# Editing a minibinder against an ESAT-6-like protein

The target is an ESAT-6-like protein from Eubacteriales.

Target sequence: MATNKIDYDVLEQASKTYSNEAAAIAEVLSKLDSVNSTLAEGWQNDTARAFIERYETEHKKALQAARDSIADIADYIARYRQAEIERDASGASSVRG

Starting binder sequence: MSKEIEEALKIAVKQMKKKSGMSIKETIESLEELYEAYEELLKSDPGPDEKIEEVLRILKRAIIALRKLEEEMEKQ

In silico complex, binder last:
């Protein structure tokens, strides 16, 4: 069976999935502040110190970019879905399933 | 696979790259490095292992989500 119409439920589910993943990444950023503070107090390993410094200068930016990028994708899918619903509702649809 | 999702993802990724300046591939690579670094830290020192494990779990989910998006882009 071919699906010739926009599957609004699938788009909504995808948008919600990406939105949830972005929120999870925001939570990771918050938890990393706590973890890194704890590790700084017990800093006995040169590898751990180097990792935390690299996190602060490089990886935090990547995590923030992932959060923002995934949230933007979720928002775009939601906006696309809404625009198509409004077009379908206002237009004279020639095909009814 | 939904064609509507493929189109939406392709457009969204194009806009994301334009807005953020980072490609999905670059972001995935950085998150994978971060994952490995935290995994190494978990092995190296006693500390808040539960918090680090939670970070690893959520980070892995983010990497998986971005990899799925990258795969959708490559399908056409």
């Amino acid at each position: 069976m071919a699906t010739n119409k926009i599957d609004y439920d699938v788009l909504e589910q995808a948008s919600k999935t990406y939105s949830n993943e972005a929120a999870a990444i925001a939570e990771v950023l918050s938890k990393l502040d706590s973890v890194n503070s704890t590790l700084a107090e017990g800093w006995q390993n040169d590898t751990a110190r180097a990792f935390i410094e690299r996190y602060e200068t490089e990886h935090k930016k990547a995590l923030q970019a992932a959060r923002d990028s995934i949230a933007d994708i979720a928002d775009y899918i939601a906006r696309y879905r809404q625009a198509e619903i409004e077009r379908d509702a206002s237009g004279a649809s020639s095909v009814r399933g | 696979m939904s064609k509507e999702i493929e189109e939406a993802l392709k457009i969204a990724v194009k806009q994301m790259k334009k807005k953020s300046g980072m490609s999905i591939k670059e972001t995935i690579e950085s998150l994978e490095e971060l994952y490995e670094a935290y995994e190494e830290l978990l092995k190296s020192d006693p500390g808040p292992d539960e918090k680090i494990e939670e970070v690893l779990r959520i980070l892995k989910r983010a990497i998986i989500a971005l990899r799925k998006l990258e795969e959708e882009m490559e399908k056409q």

Every structure and outcome here is a computed prediction, plausible but untested by experiment.

## Helix 2 and the target's aromatic patch

Q: What do Leu34→Ile and Ala37→Phe, both in binder helix 2, do to the starting design?

A: Computed binding goes up. Ile34 keeps target His59 but trades Phe51 and Tyr55 for Leu63. Where alanine touched only target Phe51, the larger Phe37 also reaches Arg54 and His59, perhaps covering this patch better. The binder shifts, and its Glu33 loses a salt bridge to target Arg54. Both edits carry forward into the incumbent, the best design so far.

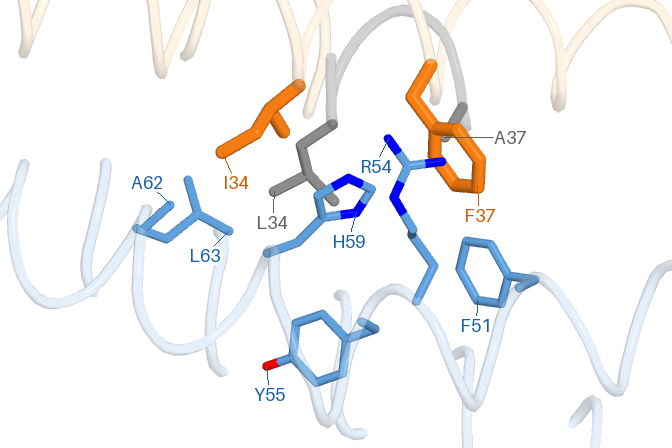
Leu34→Ile and Ala37→Phe near target Phe51, Tyr55 and His59, with old side chains gray, new ones orange and target residues blue. These views use one predicted model apiece and draw its polar contacts as dashes; only those that persist from model to model count as bonds in the text.

Q: What follows from Glu4→Thr in binder helix 1, together with Phe37→Met?

A: Predicted affinity is much higher. Flexible Met37 keeps target Phe51 and Arg54 while releasing His59. Position 4 stays marginal, grazing target Tyr80 instead of Ile6 and Asp7. The binder resettles with its Met16 against target Ala66 and Ile70, so the gain may reflect a better overall fit. This becomes the incumbent.

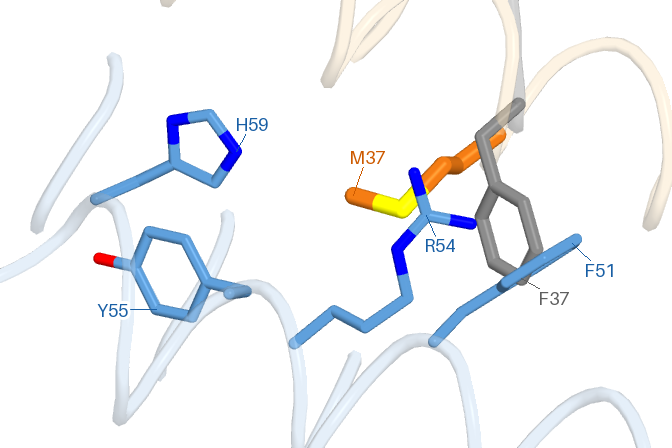
Phe37→Met near target Phe51 and Arg54, with the old binder overlaid on the new pose.

## Helix 3 and the loops

Q: How does the binder fare with Pro48→Gly in a loop and Leu69→Ile in helix 3?

A: It ranks far worse, and neither edit is kept. Pro48 rested on target Thr38, Leu39 and Trp43, whereas glycine finds no lasting contact. Ile69 retains target Tyr18 and adds Ile70 as the pose moves. Losing proline's nonpolar surface and rigidity is a plausible cause.

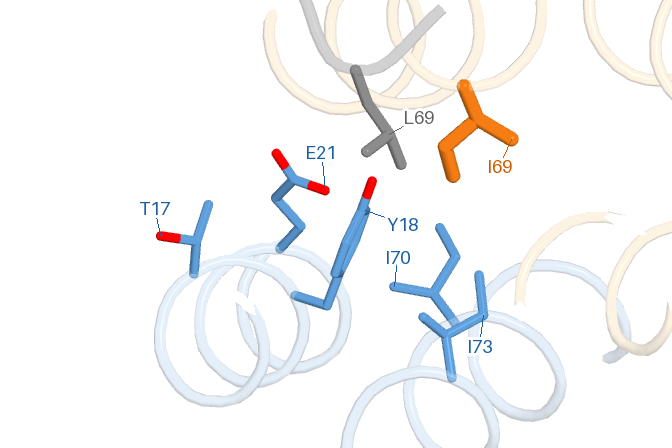
Leu69→Ile beside target Tyr18 and Ile70.

Q: What happens when Thr4→Pro joins Ile52→Leu, Glu54→Arg and Leu66→Phe in binder helix 3?

A: The result is expected to be a stronger binder. In a shifted pose, Pro4 lies against target Tyr80, which threonine only grazed. Reversing the charge at position 54 moves its salt bridge from target Lys31 to Glu27. Position 66 leaves target Glu21 for Ala66 and Ile70, more natural partners for a nonpolar side chain, while Leu52 remains peripheral. No edit can be credited alone, and all four enter the incumbent.

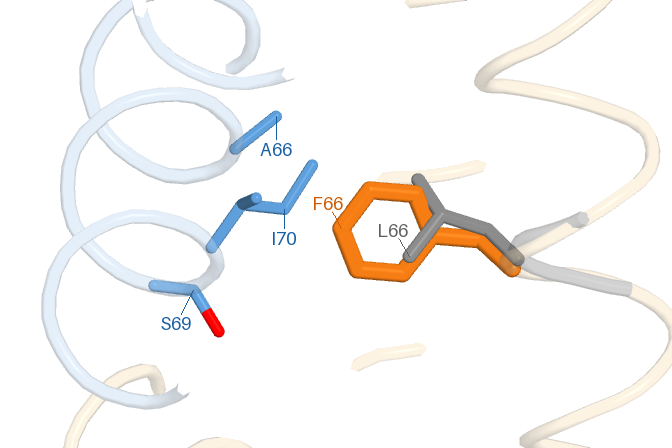
Leu66→Phe near target Ala66 and Ile70, with the old binder overlaid on the new pose.

Q: What is the effect of two aromatic edits in binder helix 3, Leu52→Tyr and Arg61→Phe?

A: Computed binding falls sharply, and the incumbent stays. The variant cannot be placed reliably, so its contacts are unknown. Leu52 hardly met the target, but Arg61 formed a salt bridge with target Glu21 that phenylalanine cannot make.

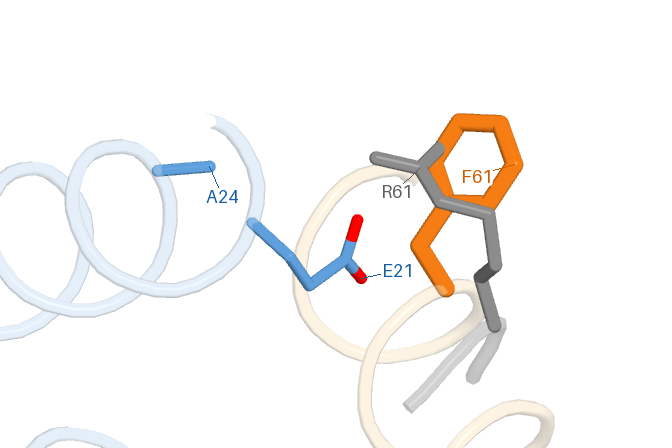
Arg61→Phe with target Glu21 and Ala24.

Q: Where do the binder loop edit Met22→Tyr and the helix 3 edit Arg54→Lys lead?

A: To a much lower predicted affinity, so both are dropped. Tyr22 keeps target Ala62 but loses Lys61. Lys54 still pairs with target Glu27, yet also sits close to target Lys31, where the positive charges may repel.

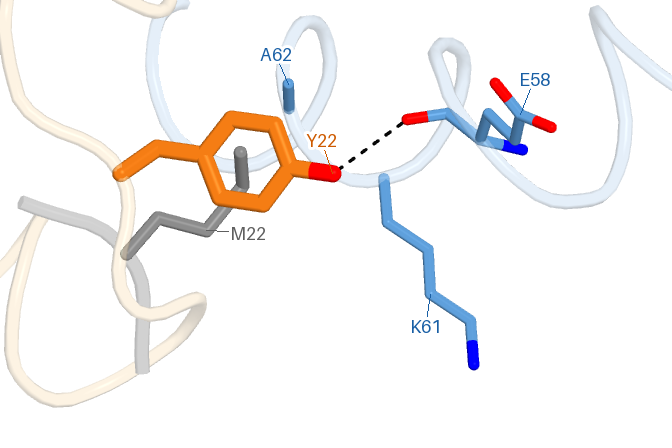
Met22→Tyr beside target Glu58, Lys61 and Ala62.

## Packing across the three helices

Q: This round spans the binder's helices with Leu9→Ala, Thr27→Ile, Ile58→Leu and Phe66→Leu. How does it rank?

A: About the same, leaving the incumbent in place. Ala9 gives up target Tyr18 and only brushes Ile73, while Ile27 stays on target Ala62. Leu58 keeps target Val28 and swaps Ala24 for Glu27, and Leu66 holds target Ile70 without Ala66. New contacts elsewhere, including binder Leu41 on target Trp43, may offset the losses.

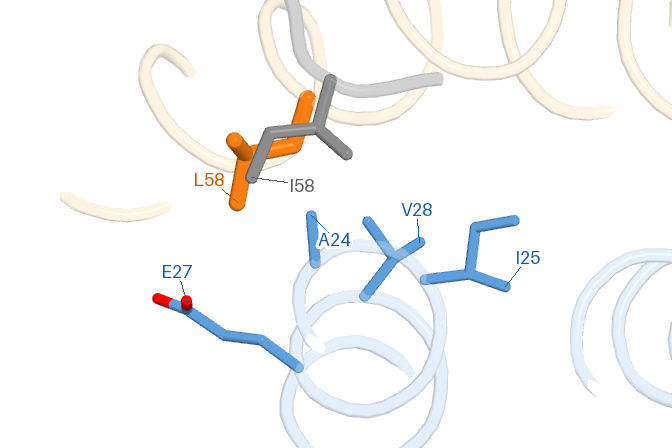
Ile58→Leu among target Ala24, Glu27 and Val28.

Q: What about Leu31→Val in binder helix 2 with Arg61→Gln in helix 3?

A: A much weaker binder is predicted, and the pair is discarded. Leu31 reached target Ala62 and Leu63, but the shorter valine only skims Leu63. Neutral Gln61 loses the salt bridge to target Glu21 and finds no stable replacement. Either loss could matter.

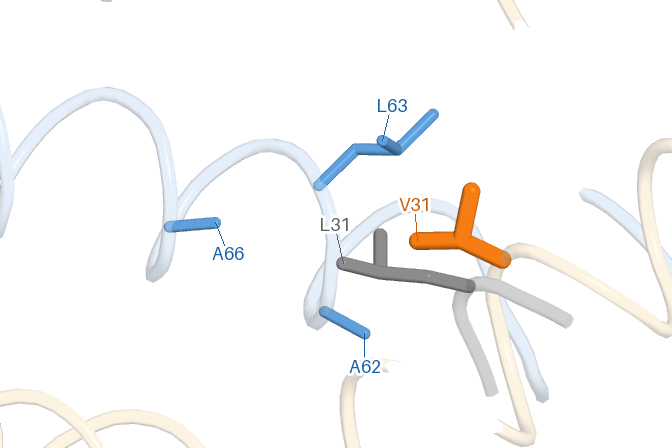
Leu31→Val facing target Ala62, Leu63 and Ala66.

## Helix 1 and the target's C-terminal stretch

Q: How do Pro4→Val and Lys19→Arg in binder helix 1 combine with Ile58→His and Arg61→Trp in helix 3?

A: Computed binding goes down, so none is adopted. Val4 adds target Leu11 to Tyr80, and Arg19 keeps the bridge to target Asp72 while gaining a hydrogen bond to Ser69. However, the more polar His58 loosens its hold on target Ala24 and Val28, and Trp61 forfeits the bridge to target Glu21. The helix 3 losses may outweigh the gains.

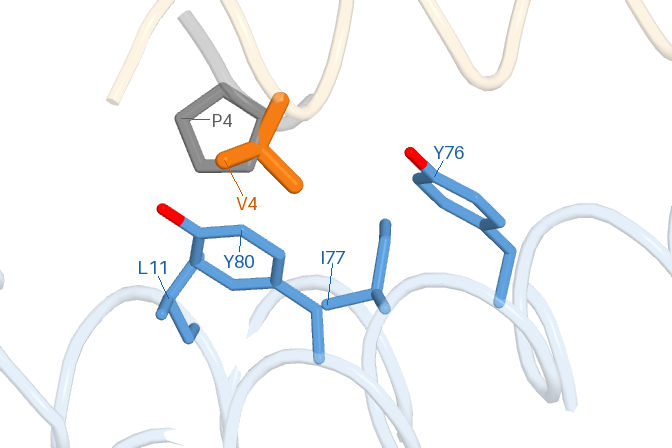
Pro4→Val near target Leu11 and Tyr80.

Q: What comes of Gln15→Arg and Lys19→Tyr, a turn apart in binder helix 1?

A: Predicted affinity is essentially unchanged, and the incumbent is retained. Arg15 forms a salt bridge with target Asp72, which glutamine scarcely reached. Tyr19 replaces lysine's bridge to that aspartate with a hydrogen bond and lies across target Ala65, Asp68 and Ser69. The charge pair has in effect moved along the helix, which may explain the tie.

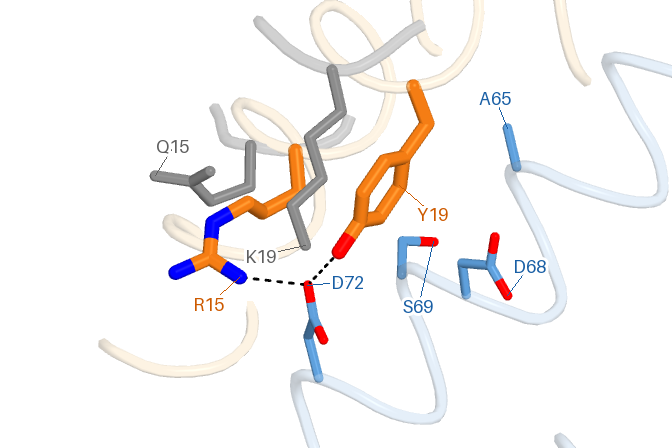
Gln15→Arg and Lys19→Tyr around target Asp68, Ser69 and Asp72.

Q: How does the binder respond to Ala8→Met in helix 1 and Leu52→Glu in helix 3?

A: It ranks far worse, with no trustworthy pose, and both edits are set aside. Ala8 nestled against target Ile73, Tyr76 and Ile77, where methionine may lack room. Glu52 also puts a charge where leucine lay near target Leu32 and Val35. Both explanations are tentative.

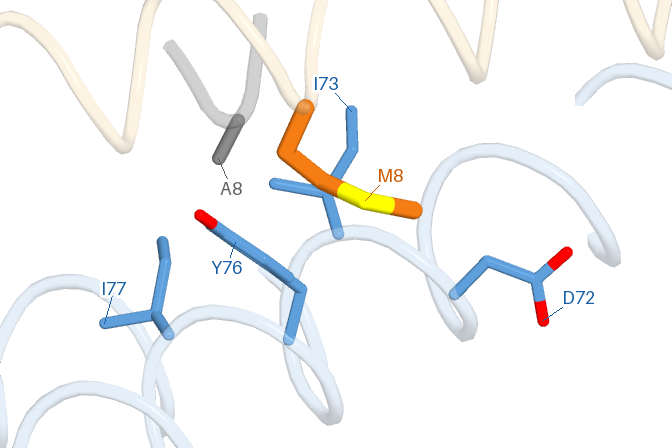
Ala8→Met with target Ile73, Tyr76 and Ile77.

## Around target Leu32 and Leu63

Q: What results from Glu7→Ser, Leu31→Met, Ile34→Leu and Leu52→Thr, spread over the binder's helices?

A: Computed binding drops steeply, and the incumbent stands. Ser7 still meets target Tyr76, and Leu34 adds target Leu32 to isoleucine's partners. Met31 keeps target Leu63 but loses Ala62, and Thr52 loses even leucine's faint contact. Binder Glu33 also comes near the like-charged target Glu58. These modest changes do not clearly explain so large a fall.

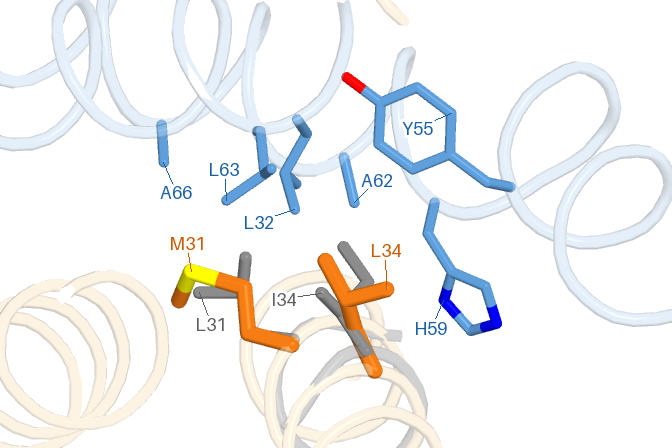
Ile34→Leu and Leu31→Met near target Leu32, Tyr55, Ala62 and Leu63.

Q: What do Met16→Lys in binder helix 1 and Val55→Pro in helix 3 bring?

A: Far lower predicted affinity, so neither carries forward. Position 16 moves from target Ala65 to Ser69. Pro55 keeps target Lys31 but exchanges Glu27 and Val28 for Leu32. Proline lacks the backbone hydrogen bond donor that a helix relies on and may distort helix 3. Binder Pro4 also leaves target Tyr80.

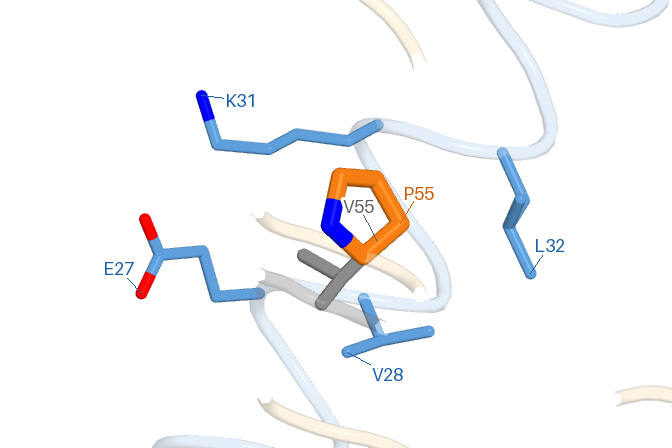
Val55→Pro beside target Glu27, Val28, Lys31 and Leu32.

## The loops and the patch around target Ile70

Q: How does a round with Asp49→Glu in a binder loop and Phe66→Tyr in helix 3 turn out?

A: The design ranks much worse and is not kept, and its placement is uncertain. Glutamate preserves the charge but might misalign the salt bridge that Asp49 made with target Lys31. Tyrosine adds a hydroxyl to a ring that lay on target Ala66 and Ile70, where burying it could be costly.

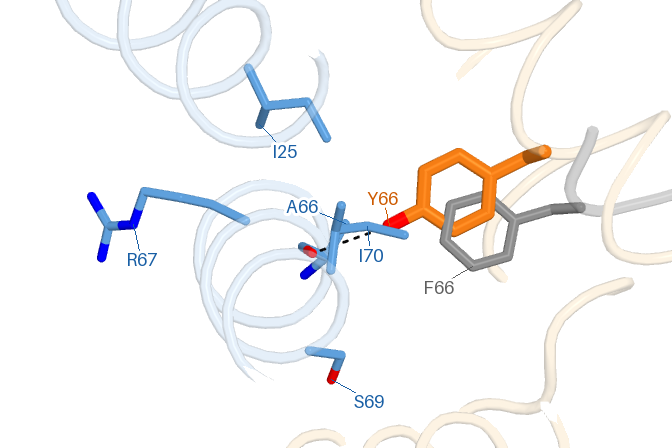
Phe66→Tyr with target Ile25, Ala66 and Ile70.

Q: What if Ser2→Met and Met22→Phe in the binder's loops accompany Pro4→Lys and Leu9→Met in helix 1?

A: This is expected to be a far weaker binder, and the incumbent remains. Position 2 stays marginal, Lys4 loses target Tyr80, and Met9 gives up target Tyr18 and Ile73 for glancing contacts. Phe22 sits on target Ala66, Ser69 and Ile70 instead of Lys61 and Ala62. The altered pose appears to loosen the start of helix 1.

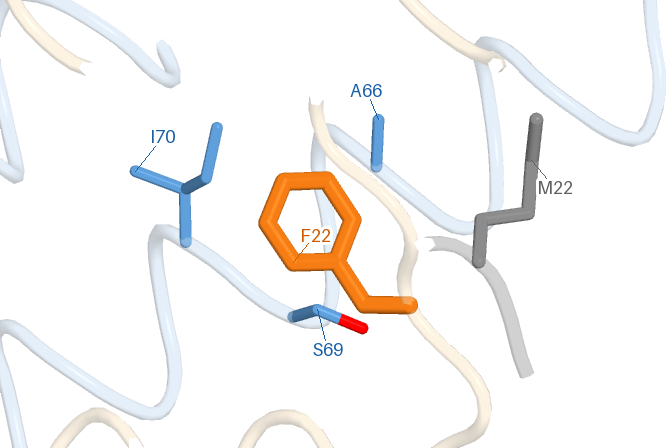
Met22→Phe near target Ala66, Ser69 and Ile70, with the old binder overlaid on the new pose.

Q: What is the outcome of Ser2→Gly near the binder's N-terminus with Phe66→Lys?

A: Computed binding goes down greatly, no dependable pose emerges, and the edits are rejected. Ser2 only brushed target Leu11, so the likelier cause is a charged lysine replacing the ring on nonpolar target Ala66 and Ile70.

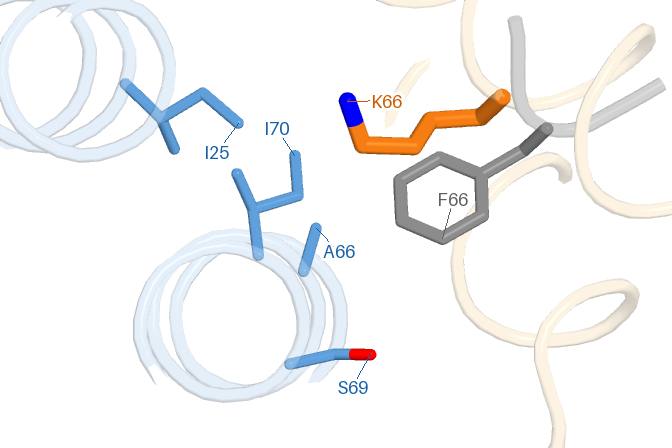
Phe66→Lys near target Ala66 and Ile70, with the variant overlaid on the earlier pose.

## The whole interface

The best design is the incumbent from the fourth round, which ranks far better than the start. It carries Glu4→Pro, Leu34→Ile, Ala37→Met, Ile52→Leu, Glu54→Arg and Leu66→Phe.

Final binder sequence: MSKPIEEALKIAVKQMKKKSGMSIKETIESLEEIYEMYEELLKSDPGPDEKLERVLRILKRAIIAFRKLEEEMEKQ

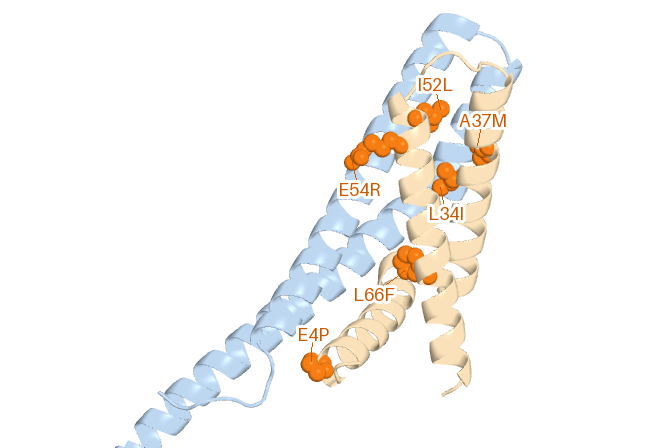
The final complex, with the target pale blue, the binder pale orange and side chains that differ from the start as orange spheres.

The predictions favor nonpolar packing from all three binder helices, though every preference is inferred from combined edits. In helix 1, Pro4, Ile5, a small Ala8 and Leu9 cover the target face around Ile73, Ile77 and Tyr80. In helix 2, Leu31, Ile34, Met37 and Tyr38 cover target Phe51, Tyr55 and Leu63. In helix 3, Val55 and Ile58 meet target Val28, and phenylalanine or leucine at position 66 meets target Ile70.

Around this core, they favor complementary charges: binder Arg61 with target Glu21, binder Arg54 with target Glu27, binder Asp49 with target Lys31, and a positive side chain at binder position 19 or 15 with target Asp72.

They weigh against binders that replace Arg61 or Leu31, enlarge Ala8, or put an aromatic ring at 22, glycine at 48, proline at 55, or a polar group at 52 or 66.